The target is the chemotaxis protein CheW: MSAATAENTTARQALEGNTHVPTERFLTFTSDGLSIGVSTNYVIEIITDHSITILPQVPDYVKGVINLRGQIIPIIDIRLRMGKPSIEYTETTCIIVLNINSTQIGIIVDAVQQVMDINKRQIAPVPVENQQELINGMISSGDRSVILFLDCEQLLQTY

The starting design is a 63-residue minibinder: ESREERLRREYSEAIQKAVDNGEDVSFDPEDEDTKEIFRLLREEGIKSFLQVIIEANRRRRNQ

This is the structural model for those sequences.
Amino acid sequence: MSAATAENTTARQALEGNTHVPTERFLTFTSDGLSIGVSTNYVIEIITDHSITILPQVPDYVKGVINLRGQIIPIIDIRLRMGKPSIEYTETTCIIVLNINSTQIGIIVDAVQQVMDINKRQIAPVPVENQQELINGMISSGDRSVILFLDCEQLLQTY
Amino acid sequence: ESREERLRREYSEAIQKAVDNGEDVSFDPEDEDTKEIFRLLREEGIKSFLQVIIEANRRRRNQ
């Protein structure tokens, strides 16, 4: 009786012993019906009403710049940057201002959703057939919802 | 200063001026330097544009 009890306890502890990875806080937003997360470590602020200074003959995903407290912040449309069609902006449209390696950039998103803690061990690679620009991971929940994760470093790269 | 460096600097200065004045930036589409900087921005994408903005912010702080 006692030997079987000790053996069961040991097996259970071995199965449970590898969940030490701390969570990280993410801001989720929507773009083209997708939920996308970005670490709050990159997020400076969220702007809902700002006048964008238009620049001529820039790539279509570059919507222009804003002046945010004396800083010129480039603004990109995340849909267009990911190769998706643009939409007419609405009252839920936001600009998320990010700081990536001391570079500030604003991204236009369809809506901001929430802040949540993510266990980074649950972030899996995107399957090859579903790979998307600017996405470096995903979480699939049991109810078929998916959260994709923004690759902030790629956001600064050419192309 | 190379041609590319000059073109990036001039574009950065134009952006700074437009932001300060609340105006859109205007370029002559027939100008060869204008064609060249836009070709560079298109080929290099967001990275080239970001370098222009970084330089504009640096110059603004240093004045």

The site on CheW takes in a loop running from Thr53 to Val62, strand residues including Val65, Ile72, Pro74 and Ile105, and the C-terminal stretch from Leu155 to Thr158. Every structure here, and every gain, loss or tie, is estimated by computation rather than measured. The starting design, which has no reliable modelled position on the target, is our first working design.

Round 1 tries E44T, and predicted binding stays about the same. The substitution trades a negative charge in the binder's second helix for a small polar group. The binder is not reliably placed with either residue, so there are no contacts to interpret.

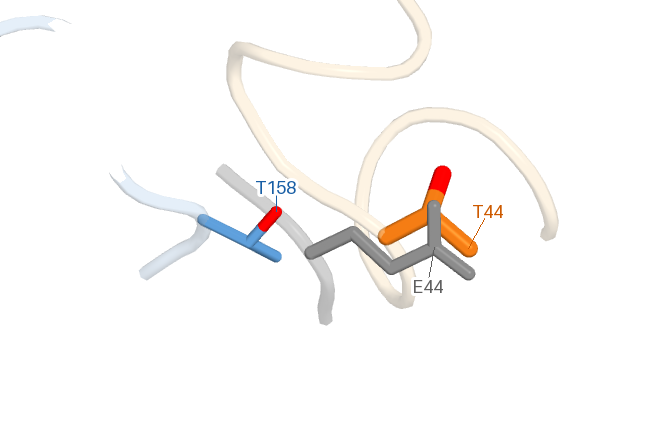
E44T beside target Thr158, with the old side chain in gray, the new one in orange and the target in blue. Here and below, any dashes link polar atoms that lie close in one sampled model; the text goes by what most predictions agree on, which may be fewer bonds.

In round 2, E43N also leaves the prediction essentially unchanged. A shorter, neutral amide replaces the neighboring glutamate in the same helix, and the binder still has no settled position.

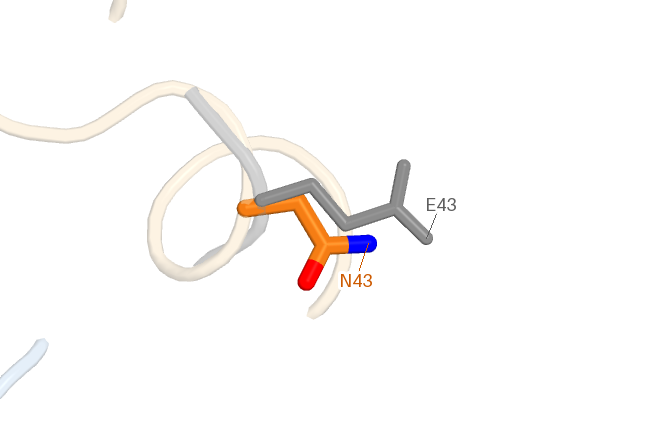
E43N, with no target residue near enough to draw.

Round 3 brings V19W, which is predicted to impair binding. A large indole may be hard to accommodate at this point in the first helix, but without a trustworthy docked structure for either version, that is only a guess.

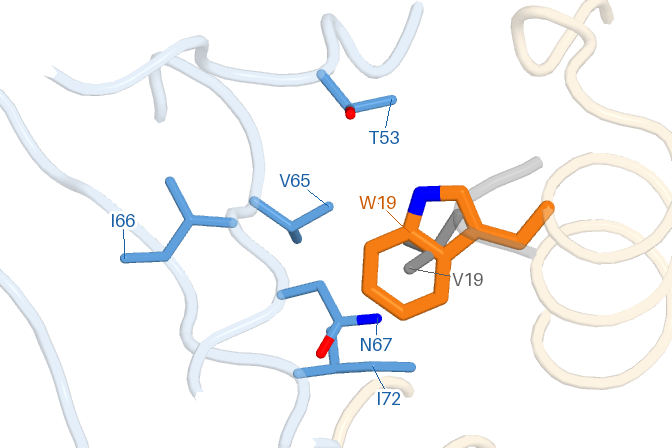
V19W with target Thr53, Val65, Ile66, Asn67 and Ile72.

With E44A in round 4, the modelled outcome is again about level, and the placement remains uncertain. Neither threonine nor alanine helps here, which suggests that the charge at position 44 is not what holds the design back.

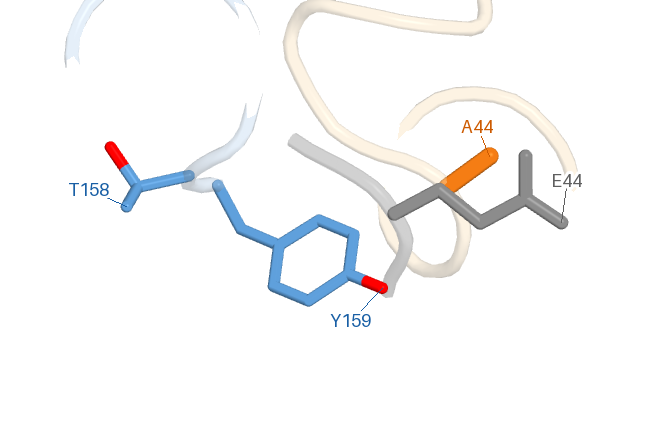
E44A with target Thr158 and Tyr159.

Round 5 makes F49V, and the modelled interface improves greatly. The binder now takes up a well-defined position, with Val49 in its third helix resting against the target's Val58 and Val62. A compact hydrophobic side chain suits these small aliphatic partners, and the phenylalanine ring was probably too bulky to let the helix settle there. Val49 enters the working design.

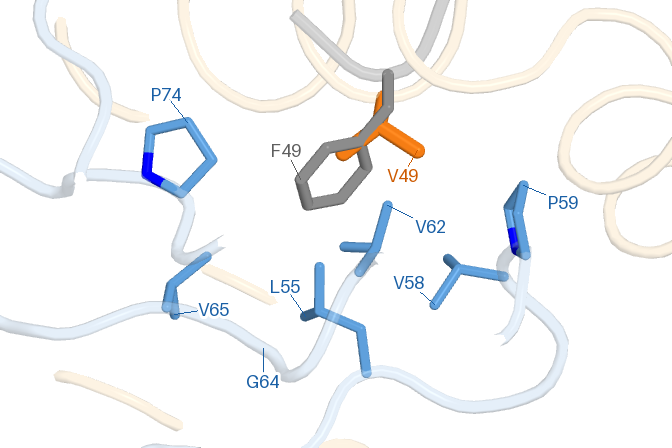
F49V with target Leu55, Val58, Pro59, Val62, Gly64, Val65 and Pro74.

In round 6, I15M is predicted to stabilize the complex. Ile15, in the binder's first helix, touches target Leu55 and Ile72. Methionine keeps both and also reaches Val65, plausibly because its longer, flexible chain extends farther into the hydrophobic patch. The gain comes even though binder Asp24 and Val25 lose their hydrogen bonds to the backbone of target Ile54, and Asp24 no longer packs against that residue. Met15 is carried forward.

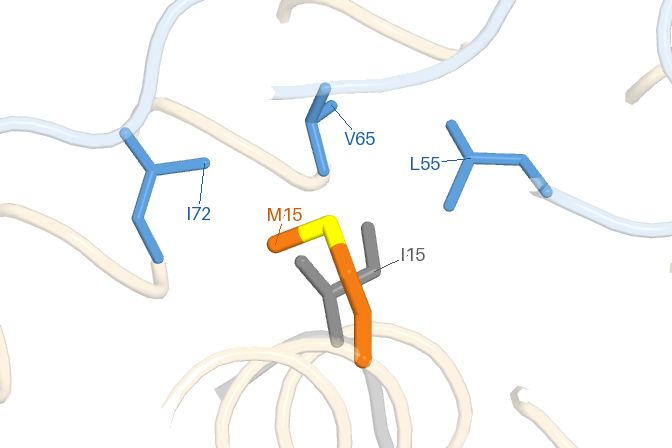
I15M with target Leu55, Val65 and Ile72.

R42T, in round 7, is predicted to impair binding severely. From the binder's second helix, Arg42 both hydrogen-bonds to target Gln57 and lies against it. Threonine manages a hydrogen bond to the Gln57 backbone but loses the packing. The length of arginine seems to matter, since a short hydroxyl-bearing side chain offers a polar contact with much less surface behind it.

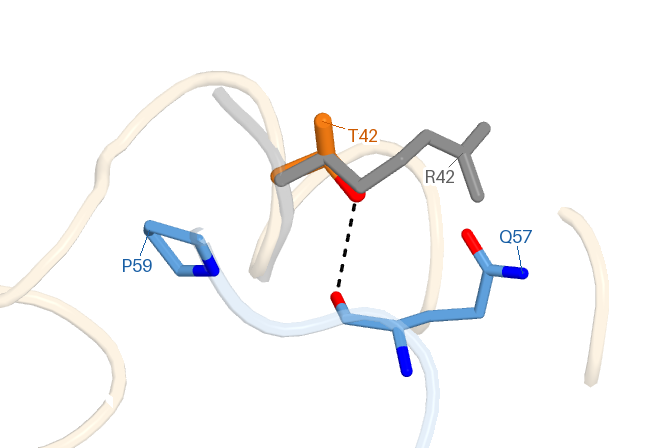
R42T with target Gln57 and Pro59.

Round 8 reverses a charge with R60E, and the modelled interface deteriorates sharply. Arg60, near the end of the binder's third helix, hydrogen-bonds to the backbone of target Gly70 and leans on Ile72. Glutamate makes no lasting contact at all. A likely reason is that arginine can donate a hydrogen bond to a backbone carbonyl, whereas the shorter glutamate carries only acceptors on its side chain.

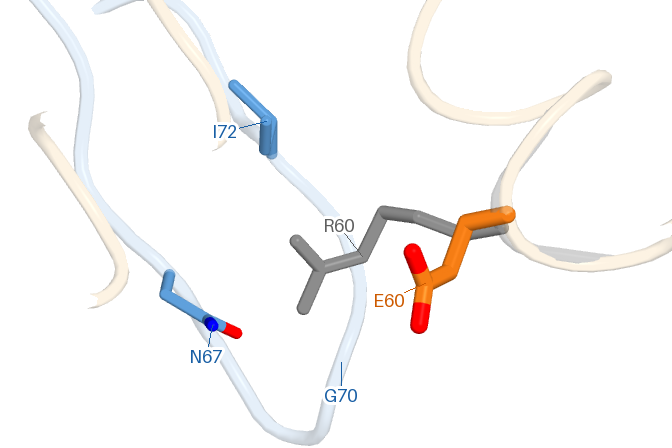
R60E with target Asn67, Gly70 and Ile72.

Round 9 tests I53L, which is predicted to destabilize the complex considerably. In the binder's third helix, both residues touch target Val65, Ile72 and Pro74. The leucine variant even adds packing elsewhere, between binder Gln16 and target Ile72 and between binder Asp24 and target Ile54. The contacts therefore do not explain the loss. Shape may be responsible, because leucine branches one carbon farther from the backbone and presents its bulk differently.

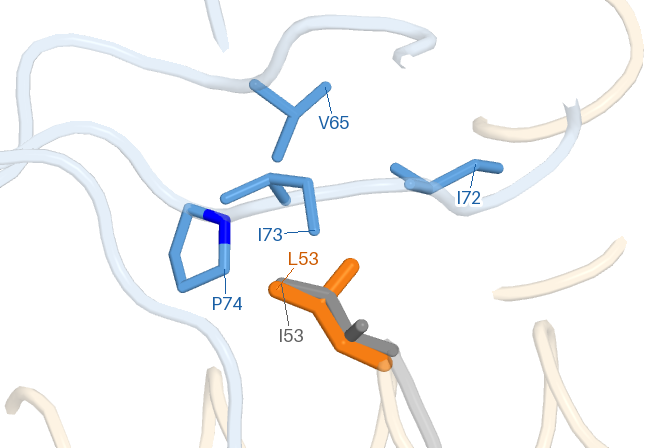
I53L with target Val65, Ile72, Ile73 and Pro74.

For N57D in round 10, the prediction is a large loss of binding. Asn57, one turn farther along that helix, packs against target Gln71 and Ile72 and hydrogen-bonds to the Ile72 backbone. Aspartate keeps a hydrogen bond and the Gln71 contact but stops packing against Ile72. An amide can both donate and accept at an exposed strand edge, while a carboxylate only accepts and is costlier to bury.

The effects also spread. Binder Asp24 and Val25 regain their contacts with target Ile54, but the backbone of binder Glu44 lets go of target Thr158, and binder Ile46 loses its hydrogen bond to Tyr61 and its packing against Gln157. This pattern suggests that the whole binder shifts.

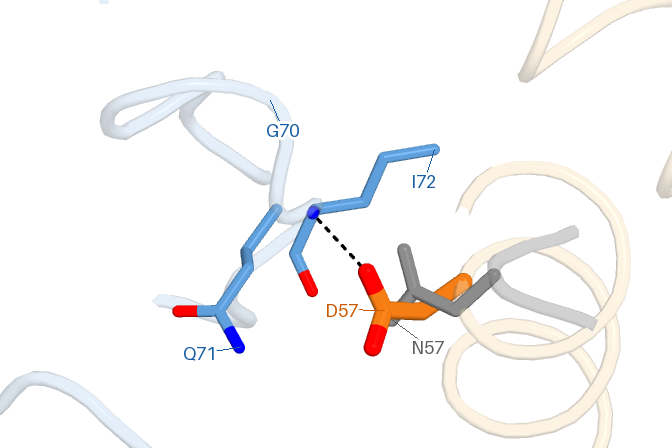
N57D with target Gly70, Gln71 and Ile72.

Round 11 returns to position 53 with I53V, and this is predicted to improve binding. Valine gives up the contact with target Val65 while keeping Ile72 and Pro74, and binder Gln16 comes to rest on Ile72. That Gln16 contact also appears with leucine, so it cannot by itself account for the gain. Taken together, the three residues suggest a tight space that prefers branching at the beta carbon, as in isoleucine and valine, with the smaller fitting better. The working design takes on Val53.

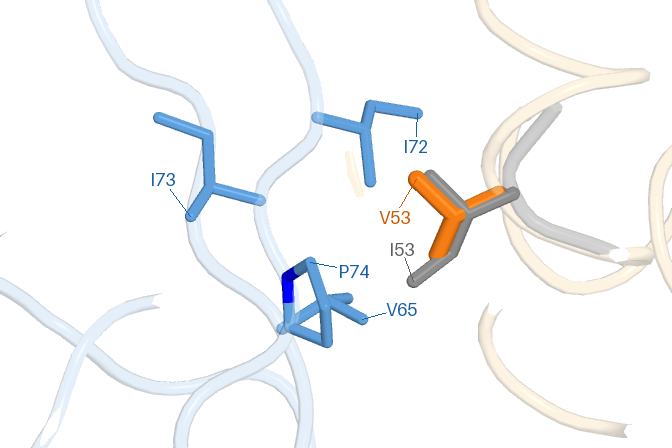
I53V with target Val65, Ile72, Ile73 and Pro74.

In round 12, L40I improves the modelled interface. Neither residue at this position in the binder's second helix makes steady contact with CheW, so the contacts offer no explanation. An adjustment in the binder's own packing is one possibility. Ile40 is kept.

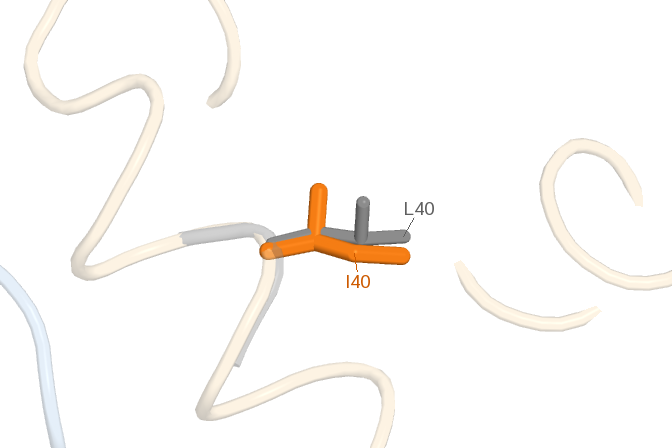
L40I, with no target residue close enough to be shown.

Q51N, the substitution in round 13, is predicted to destabilize the complex markedly. Neither amide holds a contact with the target from this spot in the third helix. Elsewhere, however, binder Val19 parts from target Ile72, Ile46 from Leu156, and Lys47 from Gln157. Asparagine is less suited to helices than glutamine, so it may disturb a helix that has to present many side chains at once.

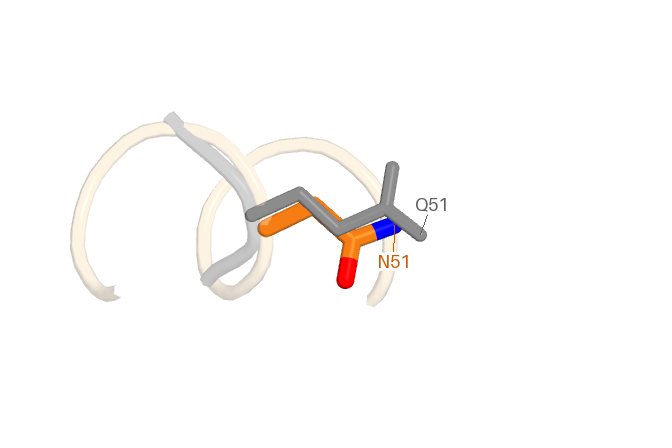
Q51N, with no target residue within drawing range.

Round 14 tries S48A, with little effect on predicted binding. Position 48 lies early in the binder's third helix and has no steady target contact as serine or alanine. The hydroxyl appears dispensable, but removing it brings no clear benefit, and serine stays.

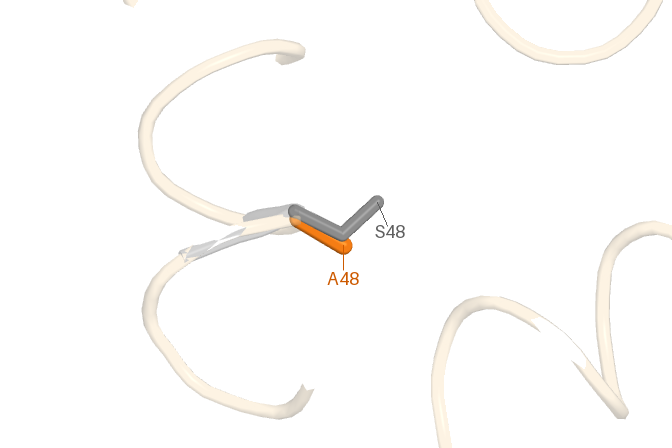
S48A, with no target residue nearby to display.

In round 15, S26V is predicted to be about neutral. This residue sits in the loop after the binder's first helix, and neither version engages CheW persistently. The added hydrophobic surface apparently finds no partner, and the working design is unchanged.

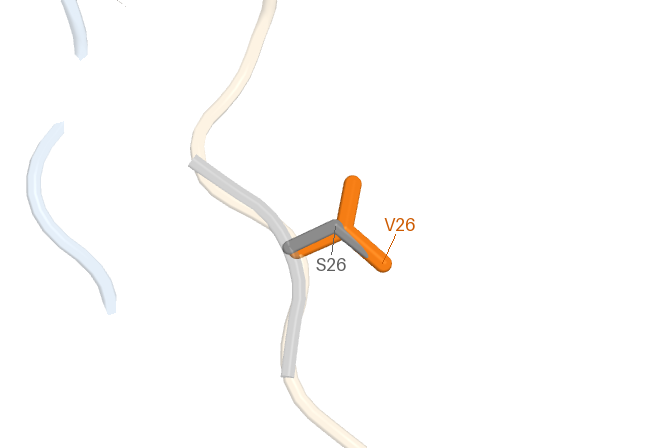
S26V, with no target residue close enough to include.

Round 16 introduces F38L, and the modelled interface deteriorates badly. From the binder's second helix, leucine still touches target Pro56 and Gln57, as phenylalanine does. Yet binder Tyr11 loses both its hydrogen bond to the Pro56 backbone and its packing on that residue, and binder Leu41 leaves target Val58. Asp24 and Val25 again pick up target Ile54, without making up the loss. Aromatic rings pack well against proline, and this one may also brace its neighbors around the target loop.

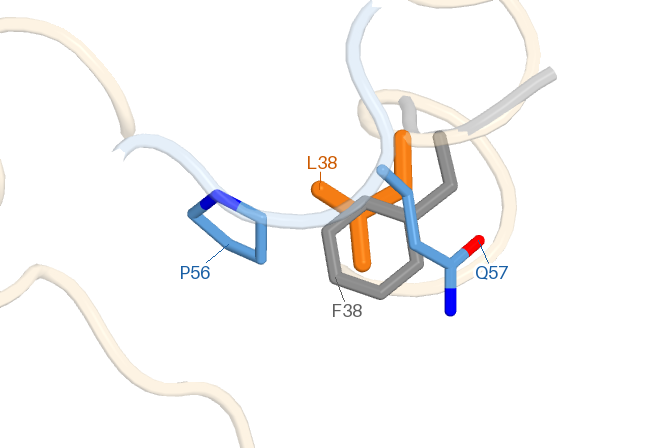
F38L with target Pro56 and Gln57.

The best design overall carries I15M/L40I/F49V/I53V. It is predicted to bind far better than the starting design, with a confidently modelled interface.

Its sequence is: ESREERLRREYSEAMQKAVDNGEDVSFDPEDEDTKEIFRILREEGIKSVLQVVIEANRRRRNQ

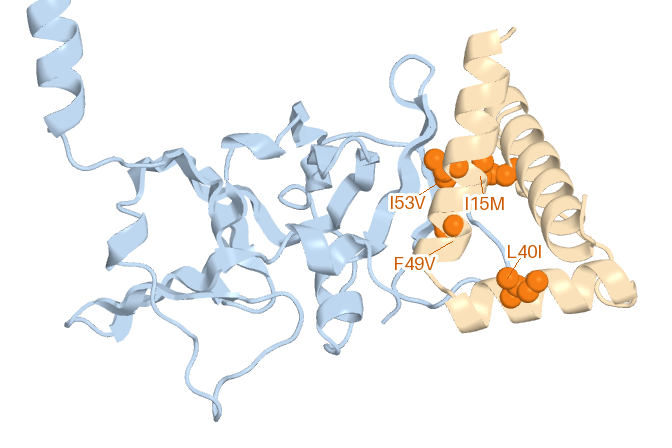
The whole final complex, with the target in pale blue, the binder in pale orange and the side chains that differ from the start as orange spheres.

What the predictions favor against CheW is, first, hydrophobic side chains of the right size and shape. Binder position 49 does well with a compact valine against target Leu55, Val58 and Val62, and position 53 with a small beta-branched residue against Ile72 and Pro74. Position 15 benefits from a longer, flexible methionine reaching Leu55, Val65 and Ile72. Around target Pro56, the model places the binder's aromatic Tyr11, Phe27 and Phe38, while binder Ile46 and Leu50 cover target Leu156. Of these five, only position 38 has been varied, and it favors keeping the ring.

Around that core, the predictions favor polar side chains that both hydrogen-bond and pack: binder Arg42 at target Gln57, Asn57 at the Ile72 backbone, and Arg60 at the Gly70 backbone. Away from direct contact, they prefer isoleucine at 40 and glutamine at 51, while tolerating the changes tried at 26 and 48.

They argue against acids at 57 and 60, a short side chain at 42, leucine at 38 or 53, and phenylalanine at 49, with weaker evidence against tryptophan at 19. Contacts with target Ile54 are not worth pursuing at the expense of the rest, since they reappear in several variants predicted to bind much less well.